The target was very short patch repair endonuclease, a bacterial enzyme that nicks DNA at T:G mismatches. The site approached by the binder, a nanobody, was mainly helical, with aliphatic side chains lying among polar and charged ones.

Target sequence: MDKVSSQQRSINMSKIKSKDTKPEKIVRSLLHALGYRFRLHRKTLPGTPDIILPKYKAVIFVNGCFWHGHDGCKRAAIPDTNKEFWERKISANKARDQKNIFDLEKLGYRCLVIWQCELKDKNLLIQRLLNFLTSNTI

Starting nanobody: QLQLVESGGGLVQAGGSMRLSCAASGFSDIYGMGWHRQAPGKQRELVAKIVYDYELYDDSVKGRFTISRDNTKNTVYLQMNSLKVEDTAVYYCAAISLEDEDGYDYWGQGTQVTVSS

Predicted complex (target, then binder):
């Protein structure tokens, strides 16, 4: 009896993507597949953006919905246990996020936030990435 | 097992048309598929790829080649029109998977396309 091939092992890894695959990795892989060049985690920039595209003077944050308080998202629901603590923690995180975006924009960067829950619709995500990077500004 | 099965290559006269196809089996998470080619003595180069609904073409084939995908069959097609002698190459199907952090692609065996003058 033949053992399970590397094919089946590869498929199993793909099906565990939500456990072992970080949202940042998904966005990076899409950008790579689309032919964009980028840098990661530039600590000299406010908020240490997850992805930096120097050619486009652009940065991308890949935010977890709970930790960063994604408005109107089921994944951002605050647990009843210790609710006041979590509300303060999330509120502080959101304030820091807004300050980081403001500081980056003062440095001339354009900022895009991709939420964890947005990763399930890859075509919409690609449209958002392309619209952001090709910009149809004034 | 993971397979990319190419078909449609062969000999064609300049100005003619040819359609390549590539069926992927055993994959459950393919982000994109596409075609690369390698002419004798040259490095393998991108011809066209499709990432979900987004199509990308090398400048040398724009307007002549069209990539398309049948998501129900995990099959990609390359329609090649107005073929030139310089399009002569081995054409490789490729698949792009998210699971490989090192940018690891899967490749077919290649199919010869020969354009005669």
């Amino acid at each position: 009896m033949d053992k399970v091939s590397s094919q089946q092992r590869s498929i199993n890894m793909s099906k565990i993507k939500s456990k072992d695959t970080k949202p940042e990795k998904i966005v990076r892989s899409l950008l790579h597949a689309l032919g964009y060049r980028f840098r990661l985690h530039r600590k000299t920039l406010p908020g240490t953006p997850d992805i930096i595209l120097p050619k486009y003077k652009a940065v991308i944050f890949v935010n977890g919905c709970f930790w960063h308080g994604h408005d109107g998202c089921k994944r951002a629901a605050i647990p009843d246990t210790n609710k006041e603590f979590w509300e303060r923690k999330i509120s502080a995180n959101k304030a820091r996020d807004q300050k980081n975006i403001f500081d980056l924009e003062k440095l001339g960067y354009r900022c895009l936030v991709i939420w964890q829950c947005e990763l399930k619709d890859k075509n919409l995500l690609i449209q958002r990435l392309l619209n952001f990077l090709t910009s149809n500004t004034i | 097992q993971l397979q990319l099965v190419e078909s449609g290559g062969g000999l064609v006269q300049a100005g003619g048309s040819m359609r390549l196809s590539c069926a992927a089996s055993g994959f459950s998470d393919i982000y994109g598929m596409g075609w690369h080619r390698q002419a004798p003595g040259k490095q393998r180069e991108l011809v066209a790829k499709i990432v979900y609904d987004y199509e990308l073409y090398d400048d040398s084939v724009k307007g002549r080649f069209t990539i398309s995908r049948d998501n129900t069959k995990n099959t990609v097609y390359l329609q090649m029109n107005s073929l030139k002698v310089e399009d002569t190459a081995v054409y490789y199907c490729a698949a792009i998977s998210l699971e490989d952090e090192d940018g690891y692609d899967y490749w077919g065996q290649g199919t010869q396309v020969t354009v005669s003058s």

Every statement about binding here came from a computed assessment of the interface, and the structures too were predicted rather than measured. Residues are numbered sequentially along each chain, not by an antibody scheme.

At the start, the nanobody relied mostly on CDR2. Its Val51, Tyr52 and Tyr54 together covered target Leu30, Ala33, Leu34, Lys122, Ile126 and Leu130. Binder Lys49 hydrogen-bonded to the backbone of target Ala33, and the backbone of binder Asp53 to target Asn123. Each mutant was made from, and compared with, the working design, meaning the best sequence up to that point.

## Mutant 1: D102E

The CDR3 replacement D102E left predicted affinity essentially unchanged. Binder Asp102 had no lasting contact with the target, and Glu102 only grazed target His32 in a shifted pose. Extending the same negative charge by a methylene apparently brought no useful partner within reach, and the starting sequence remained the working design.

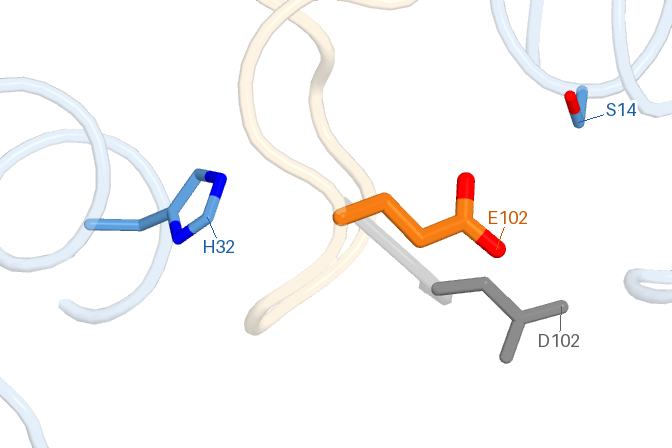
D102E near target Ser14 and His32, with the old binder laid onto the new pose, the old side chain gray, the new one orange and target residues blue. Here and below, any dashes link polar atoms that lie close in one sampled model; only those that persist from model to model count as bonds in the text.

## Mutant 2: Y31V

With Y31V in CDR1, predicted affinity increased greatly. Binder Tyr31 had rested against target Leu30, whereas valine touched both Ser29 and Leu30. The nanobody also settled differently, and CDR3 gained hydrogen bonds from the backbone of Leu98 to target Lys25 and from Asp105 to target His32.

A compact hydrophobic side chain probably fitted against this helix better than a large ring, allowing another loop to engage. The effect of a replacement can thus extend well beyond its own contacts. This mutant became the working design.

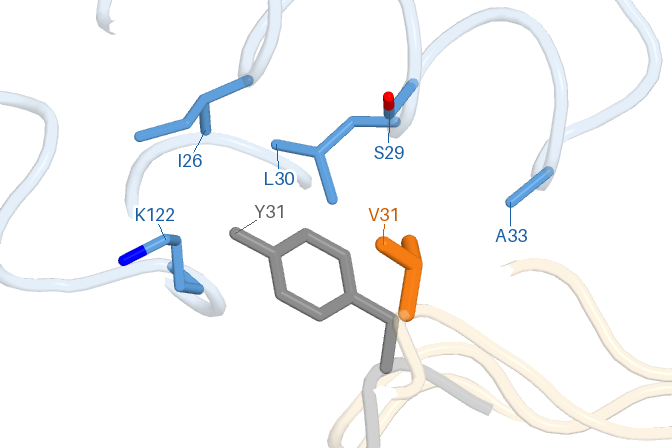
Y31V among target Ile26, Ser29, Leu30, Ala33 and Lys122.

## Mutant 3: V31W/I96R

Changing CDR1 and CDR3 together through V31W/I96R decreased predicted affinity sharply. Binder Val31 had lain against target Ser29 and Leu30, and binder Ile96 against target His32 and Ala33. The mutant could not be placed reliably, so its contacts were unknown. Either the bulky indole or the long, charged arginine could have disrupted this close fit, and the pair alone could not show which. Neither was kept.

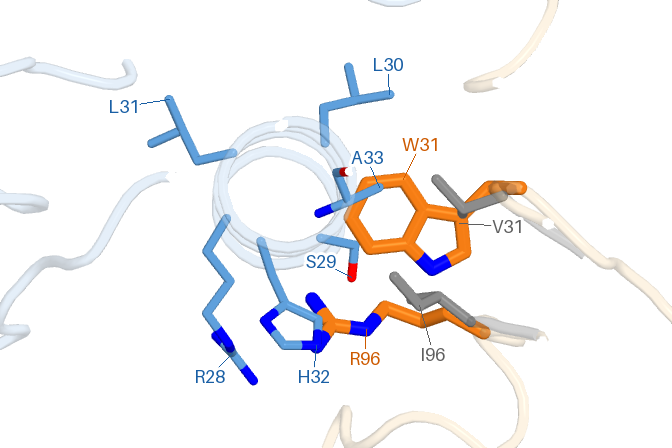
V31W/I96R laid onto the earlier design's pose, beside the target stretch from Arg28 to Ala33.

## Mutant 4: S28T

Predicted affinity held about level after S28T in CDR1. Although the pose moved, neither serine nor threonine at binder position 28 engaged the target consistently. The added methyl group seemed to have nothing to cover, and the working design retained Ser28.

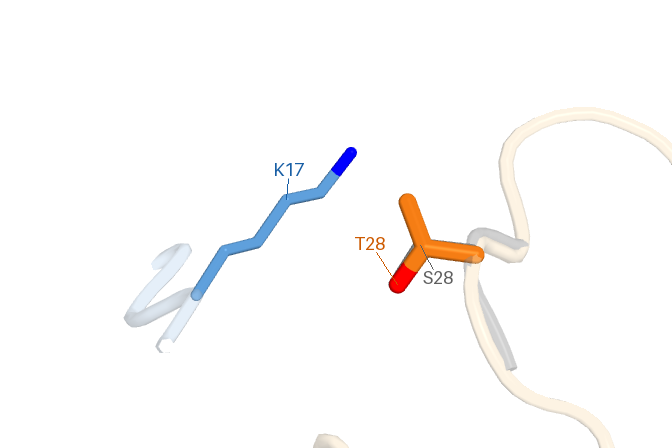
S28T and target Lys17, with the old binder superimposed on the new pose.

## Mutant 5: V31W

V31W on its own caused a large decrease in predicted affinity. Where binder Val31 had fitted against target Ser29 and Leu30, tryptophan gave no trustworthy model of the complex. Valine had now outperformed both tyrosine and tryptophan, suggesting limited room at this CDR1 position, and it stayed. Because V31W alone sufficed for a loss like that of mutant 3, the effect of I96R remained unknown.

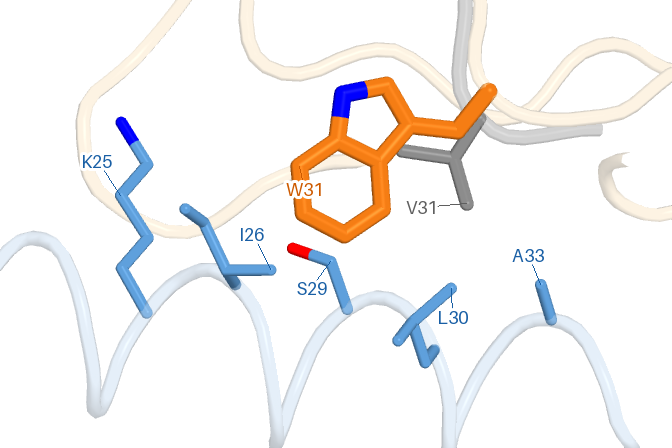
V31W placed on the earlier design's pose, with target Lys25, Ile26, Ser29, Leu30 and Ala33.

## Mutant 6: V51T

The CDR2 replacement V51T decreased predicted affinity. Binder Val51 had touched target Ala33 and Leu34; threonine kept these neighbours and also reached Ile126 in an altered pose. Threonine has nearly the shape of valine but carries a hydroxyl in place of a methyl. Burying that polar group among nonpolar side chains probably cost more than the extra contact returned. Val51 was retained.

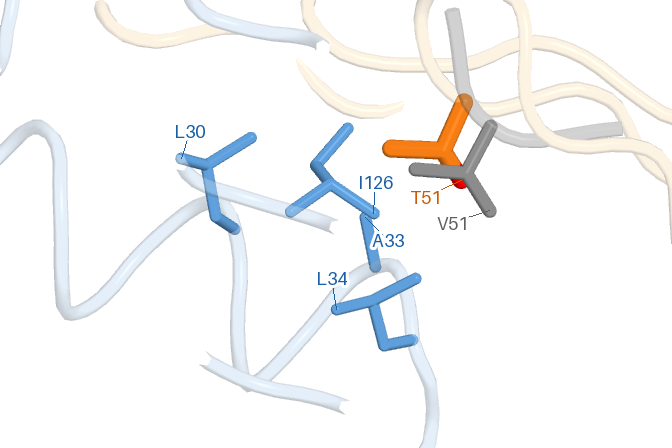
V51T beside target Leu30, Ala33, Leu34 and Ile126.

## Mutant 7: E101D/G103N

Predicted affinity increased with the CDR3 pair E101D/G103N. Binder Glu101 had lacked a stable partner, but the shorter Asp101 formed a salt bridge with target Lys25. Binder Gly103 had made a backbone hydrogen bond to target His32, while Asn103 made no persistent contact. Nearby, binder Leu98 lost its backbone bond to Lys25 but came against target Ser29, and binder Tyr104 met Ser29 and His32.

The salt bridge was a plausible source of the gain, though so was the rearranged packing, and neither replacement was tested alone. Both entered the working design.

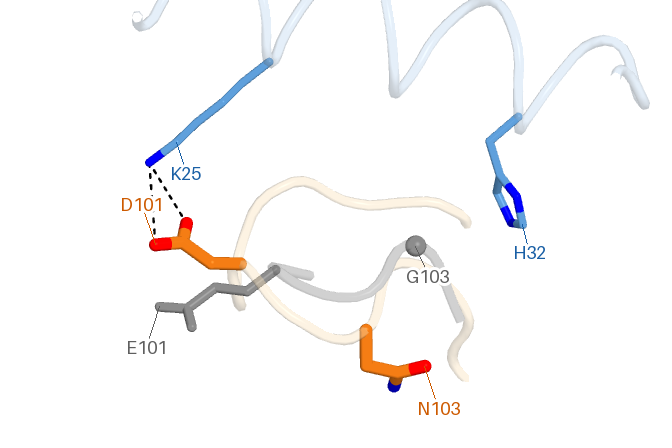
E101D/G103N with target Lys25 and His32.

## Mutant 8: Y52R

A steep decrease in predicted affinity followed Y52R in CDR2. Binder Tyr52 had spanned target Leu30, Lys122 and Ile126, and with arginine no dependable pose emerged. An aromatic ring can cover both aliphatic residues and the hydrocarbon stem of a lysine. Arginine probably supplied that surface poorly while bringing a positive charge near Lys122. The working design kept Tyr52.

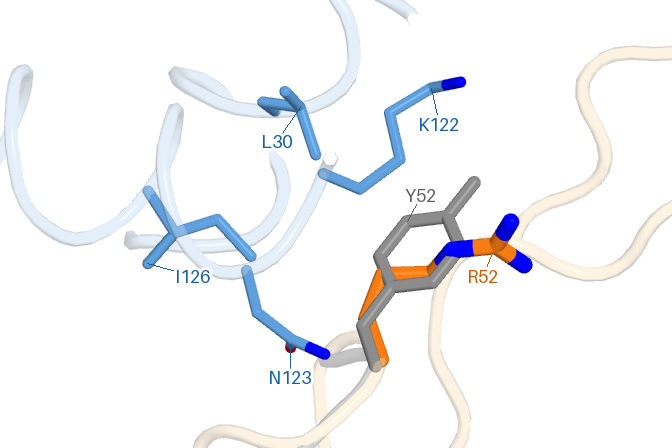
Y52R overlaid on the earlier design's pose, with target Leu30, Lys122, Asn123 and Ile126.

## Mutant 9: I96L

I96L, near the start of CDR3, decreased predicted affinity greatly. Leucine still touched target His32 and Ala33, as isoleucine had, but the nanobody moved. Binder Val51 lost the contact it had by then with target Ile126, and binder Leu98 and Tyr104 both left target Ser29.

Isoleucine and leucine are isomers, branching at the beta and gamma carbons respectively. The result suggested that shape at this position helped seat the neighbouring loops, so that hydrophobicity alone was not enough. The replacement was dropped.

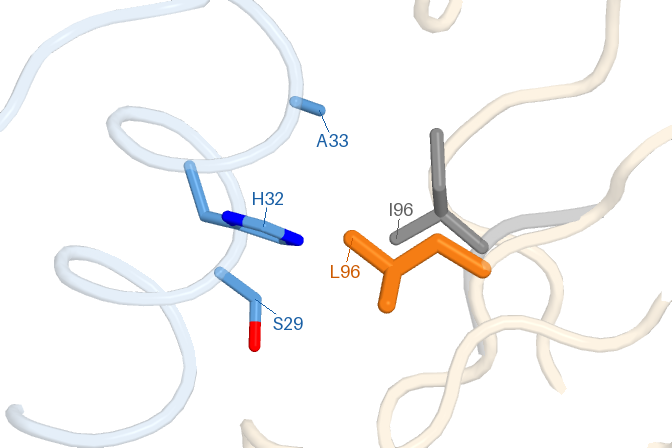
I96L near target Ser29, His32 and Ala33, with the old binder laid onto the new pose.

## Mutant 10: Y104R

Y104R in CDR3 made no appreciable difference to predicted affinity. Binder Tyr104 had leaned on target Ser29 and His32, whereas arginine found no regular partner. In the shifted pose, binder Asn103 moved against His32 and made a backbone hydrogen bond to it, while binder Asp105 lost its packing there. The loop appeared to compensate for the missing ring by presenting a neighbouring residue. With no net gain, Tyr104 stayed.

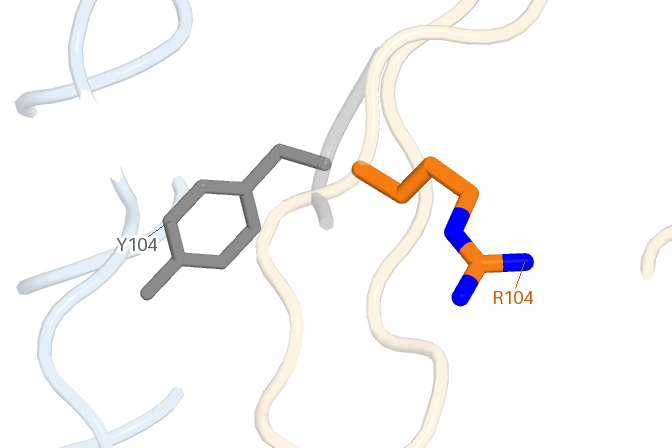
Y104R with the old binder aligned to the new pose and no target residue near enough to draw.

## Mutant 11: Y52R/D53P

The CDR2 combination Y52R/D53P produced a large decrease in predicted affinity. Binder Tyr52 had covered target Leu30, Lys122 and Ile126, and binder Asp53 had held target Asn123 through packing and hydrogen bonds, including a backbone bond. The mutant's placement was too uncertain to interpret. Proline restricts the backbone and lacks an amide hydrogen, but Y52R had been severely damaging alone, so no separate cost could be assigned to D53P. Both were set aside.

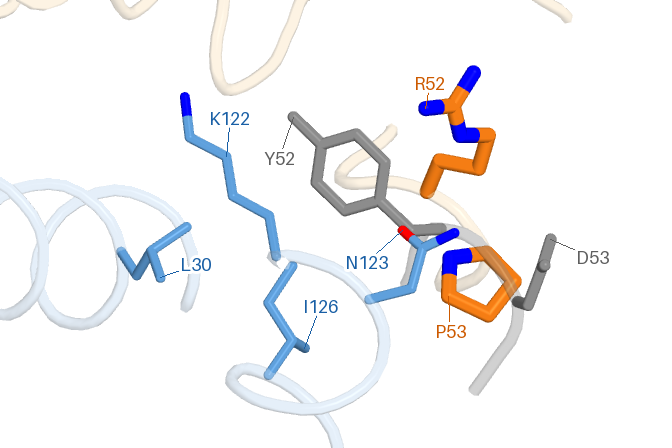
Y52R/D53P with target Leu30, Lys122, Asn123 and Ile126.

## Mutant 12: Y52N

Predicted affinity decreased with Y52N. Binder Asn52 still touched target Lys122 and added a hydrogen bond to Asn123, but it gave up the tyrosine's contacts with Leu30 and Ile126. The new polar bond apparently could not repay the lost hydrophobic cover. A small neutral residue did less harm than arginine, consistent with an added penalty for charge or length. Tyr52 again remained.

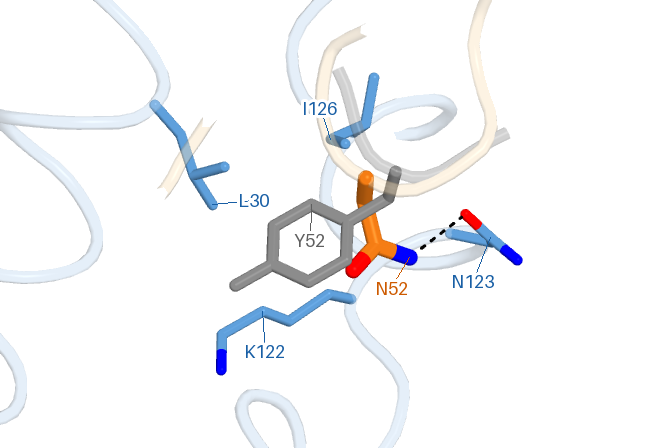
Y52N next to target Leu30, Lys122, Asn123 and Ile126.

## Mutant 13: L98T/D105H

When CDR3 received L98T/D105H, predicted affinity decreased substantially. Binder Leu98 had lain along target Lys25 and Ser29; in the shifted pose, Thr98 offered a backbone hydrogen bond to Lys25 instead. Binder His105 stayed against target His32 but lacked the hydrogen bond that Asp105 had made. Reduced nonpolar surface at 98, loss of the carboxylate at 105, or both could have been responsible. Neither replacement was carried forward.

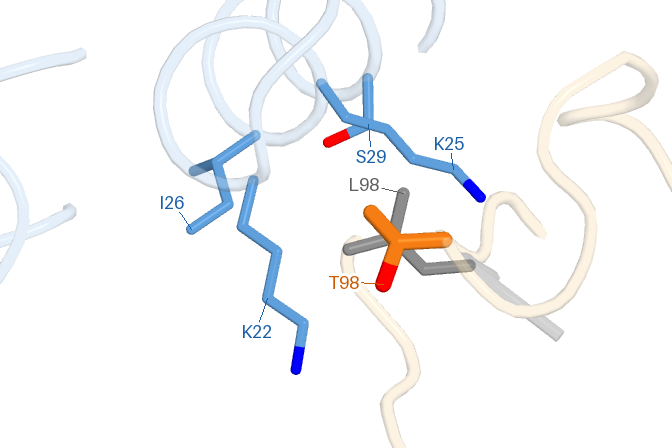
The L98T replacement with target Lys22, Lys25, Ile26 and Ser29.

## Mutant 14: N103T

N103T in CDR3 increased predicted affinity. Binder Asn103 had made no sustained contact, whereas threonine nestled against target Ser29 and His32, taking over from binder Tyr104. As the pose adjusted, binder Asp101 also gained packing against target Lys25. Threonine's short branched side chain, with both a methyl and a hydroxyl, plausibly suited this partly polar stretch of helix. Thr103 joined the working design.

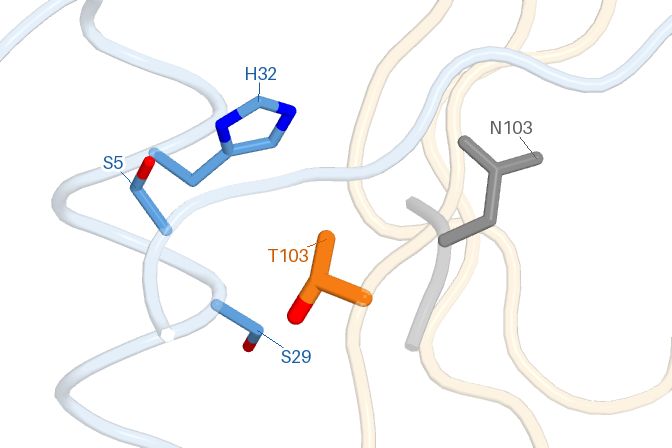
N103T with target Ser5, Ser29 and His32, the old binder being laid onto the new pose.

## Mutant 15: I96V

After I96V in CDR3, predicted affinity was about the same. Binder Ile96 had by now touched only target Ala33, and valine reached both His32 and Ala33 in a shifted pose. Binder Lys49 gained a hydrogen bond to the backbone of target Leu34. Valine shares the beta branch that leucine lacks, which supported the idea that branching mattered more here than one carbon of size. The working design kept Ile96.

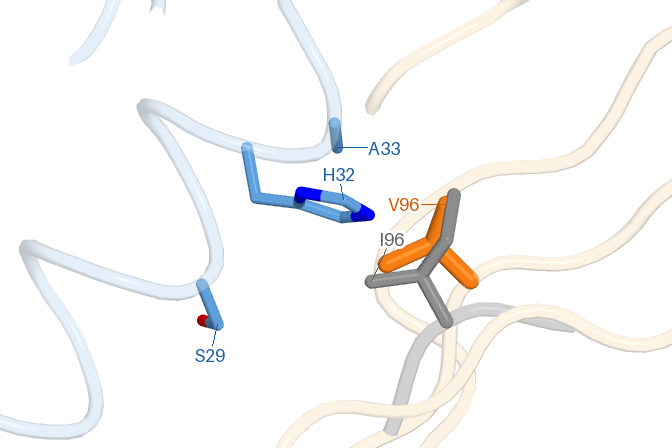
I96V beside target Ser29, His32 and Ala33.

## Mutant 16: D53H/D105Q

D53H/D105Q, spanning CDR2 and CDR3, led to a decrease in predicted affinity. Binder His53 preserved the aspartate's packing and hydrogen bonds with target Asn123. Binder Gln105, however, lost both the hydrogen bond and the packing that Asp105 had made with target His32. The pose shifted, and binder Val31 picked up target Ala33.

The contacts pointed toward position 105, in line with mutant 13, but that position was never changed alone. Both aspartates were retained.

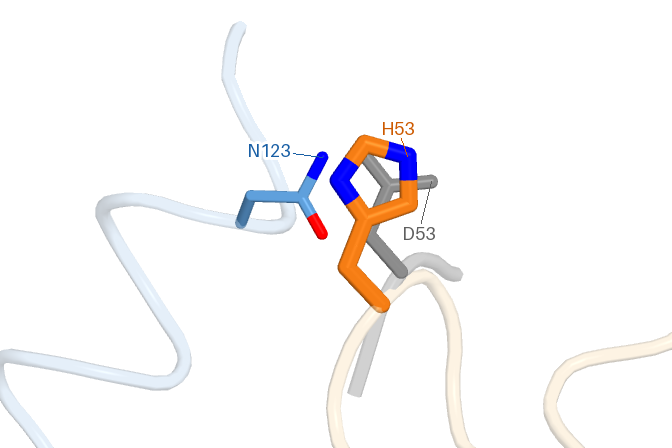
The D53H replacement with target Asn123.

## Mutant 17: S28T/T103D

Predicted affinity decreased for S28T/T103D, in CDR1 and CDR3. Binder position 28 stayed disengaged, and Asp103 lost the threonine's hold on target Ser29 and His32. In the new pose, binder Tyr104 returned to those residues and binder Leu98 moved from target Ile26 to Lys25. Binder Val31 also parted from target Leu30, and binder Val51 from target Leu34.

Since S28T had been neutral in an earlier design, T103D was the likelier cause, perhaps because a carboxylate is harder to withdraw from water than a threonine. The pair was not adopted.

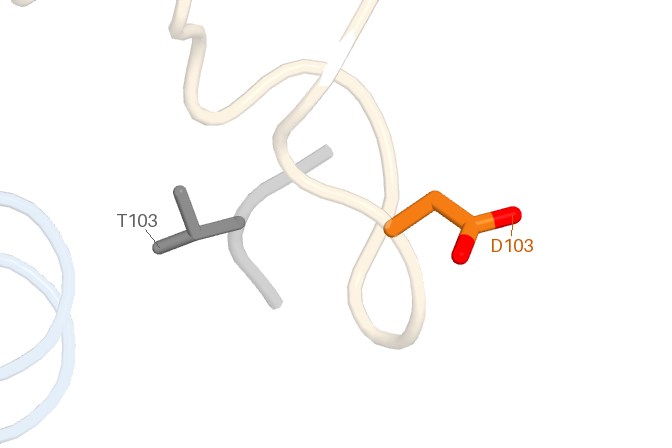
The T103D replacement, with the old binder laid onto the new pose and no target residue within drawing range.

## Mutant 18: V51F

V51F in CDR2 brought a large decrease in predicted affinity. Phenylalanine touched the same target residues as valine, Ala33, Leu34 and Ile126, but the nanobody shifted. Packing was lost between binder Val31 and target Leu30, and between binder Asp101 and target Lys25. The ring probably acted as a wedge. Together with V51T, this suggested a position that needed to be both small and nonpolar, and Val51 stayed.

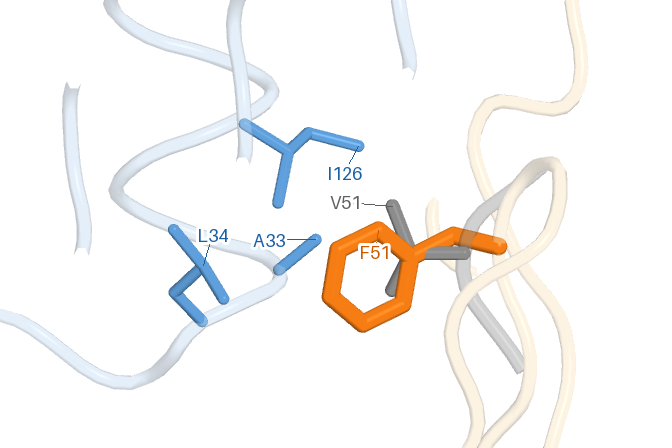
V51F against target Ala33, Leu34 and Ile126, with the old binder superimposed on the new pose.

## The resulting design

The best design was mutant 14, carrying Y31V/E101D/G103T relative to the start, with position 103 having passed through asparagine. Its predicted affinity was far higher than that of the starting nanobody, and its interface was modelled with confidence.

Final nanobody: QLQLVESGGGLVQAGGSMRLSCAASGFSDIVGMGWHRQAPGKQRELVAKIVYDYELYDDSVKGRFTISRDNTKNTVYLQMNSLKVEDTAVYYCAAISLEDDDTYDYWGQGTQVTVSS

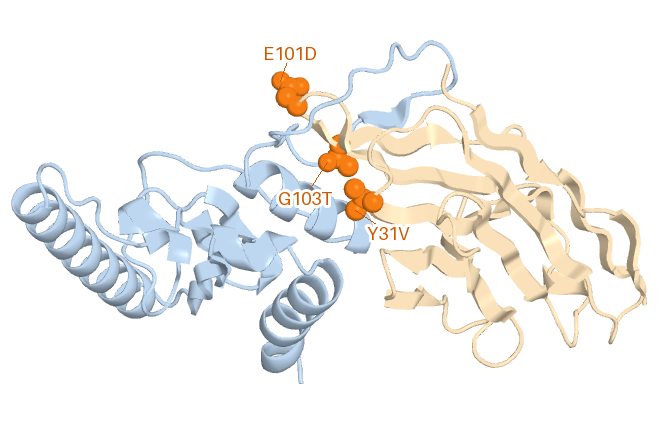
The whole final complex, with the target pale blue, the binder pale orange and side chains that differ from the start as orange spheres.

## What the target wanted from a binder

The predictions favored a closely fitted hydrophobic surface over target Leu30, Ala33, Leu34 and Ile126. On the binder, that meant compact valines at 31 and 51, an aromatic ring at 52, and beta-branched isoleucine or valine at 96. Binder Tyr54 extended the cover to target Leu130, while binder Lys49 and Asp53 hydrogen-bonded to the target's Ala33 backbone and Asn123, although none of these three was varied alone.

Along the more polar stretch of target Lys25, Ser29 and His32, the models preferred threonine at binder position 103. They also favored designs with binder Asp101 beside Lys25, Asp105 bonded to His32 and Leu98 against target Ile26, though that evidence came from paired replacements. Binder positions 28, 102 and 104 tolerated the changes tried.

The changes to avoid, by these predictions, were large rings at binder positions 31 or 51, a hydroxyl at 51, arginine or asparagine at 52, leucine at 96 and probably aspartate at 103. Overall, they favored side chains that fitted their own patch of the target while leaving the other loops seated.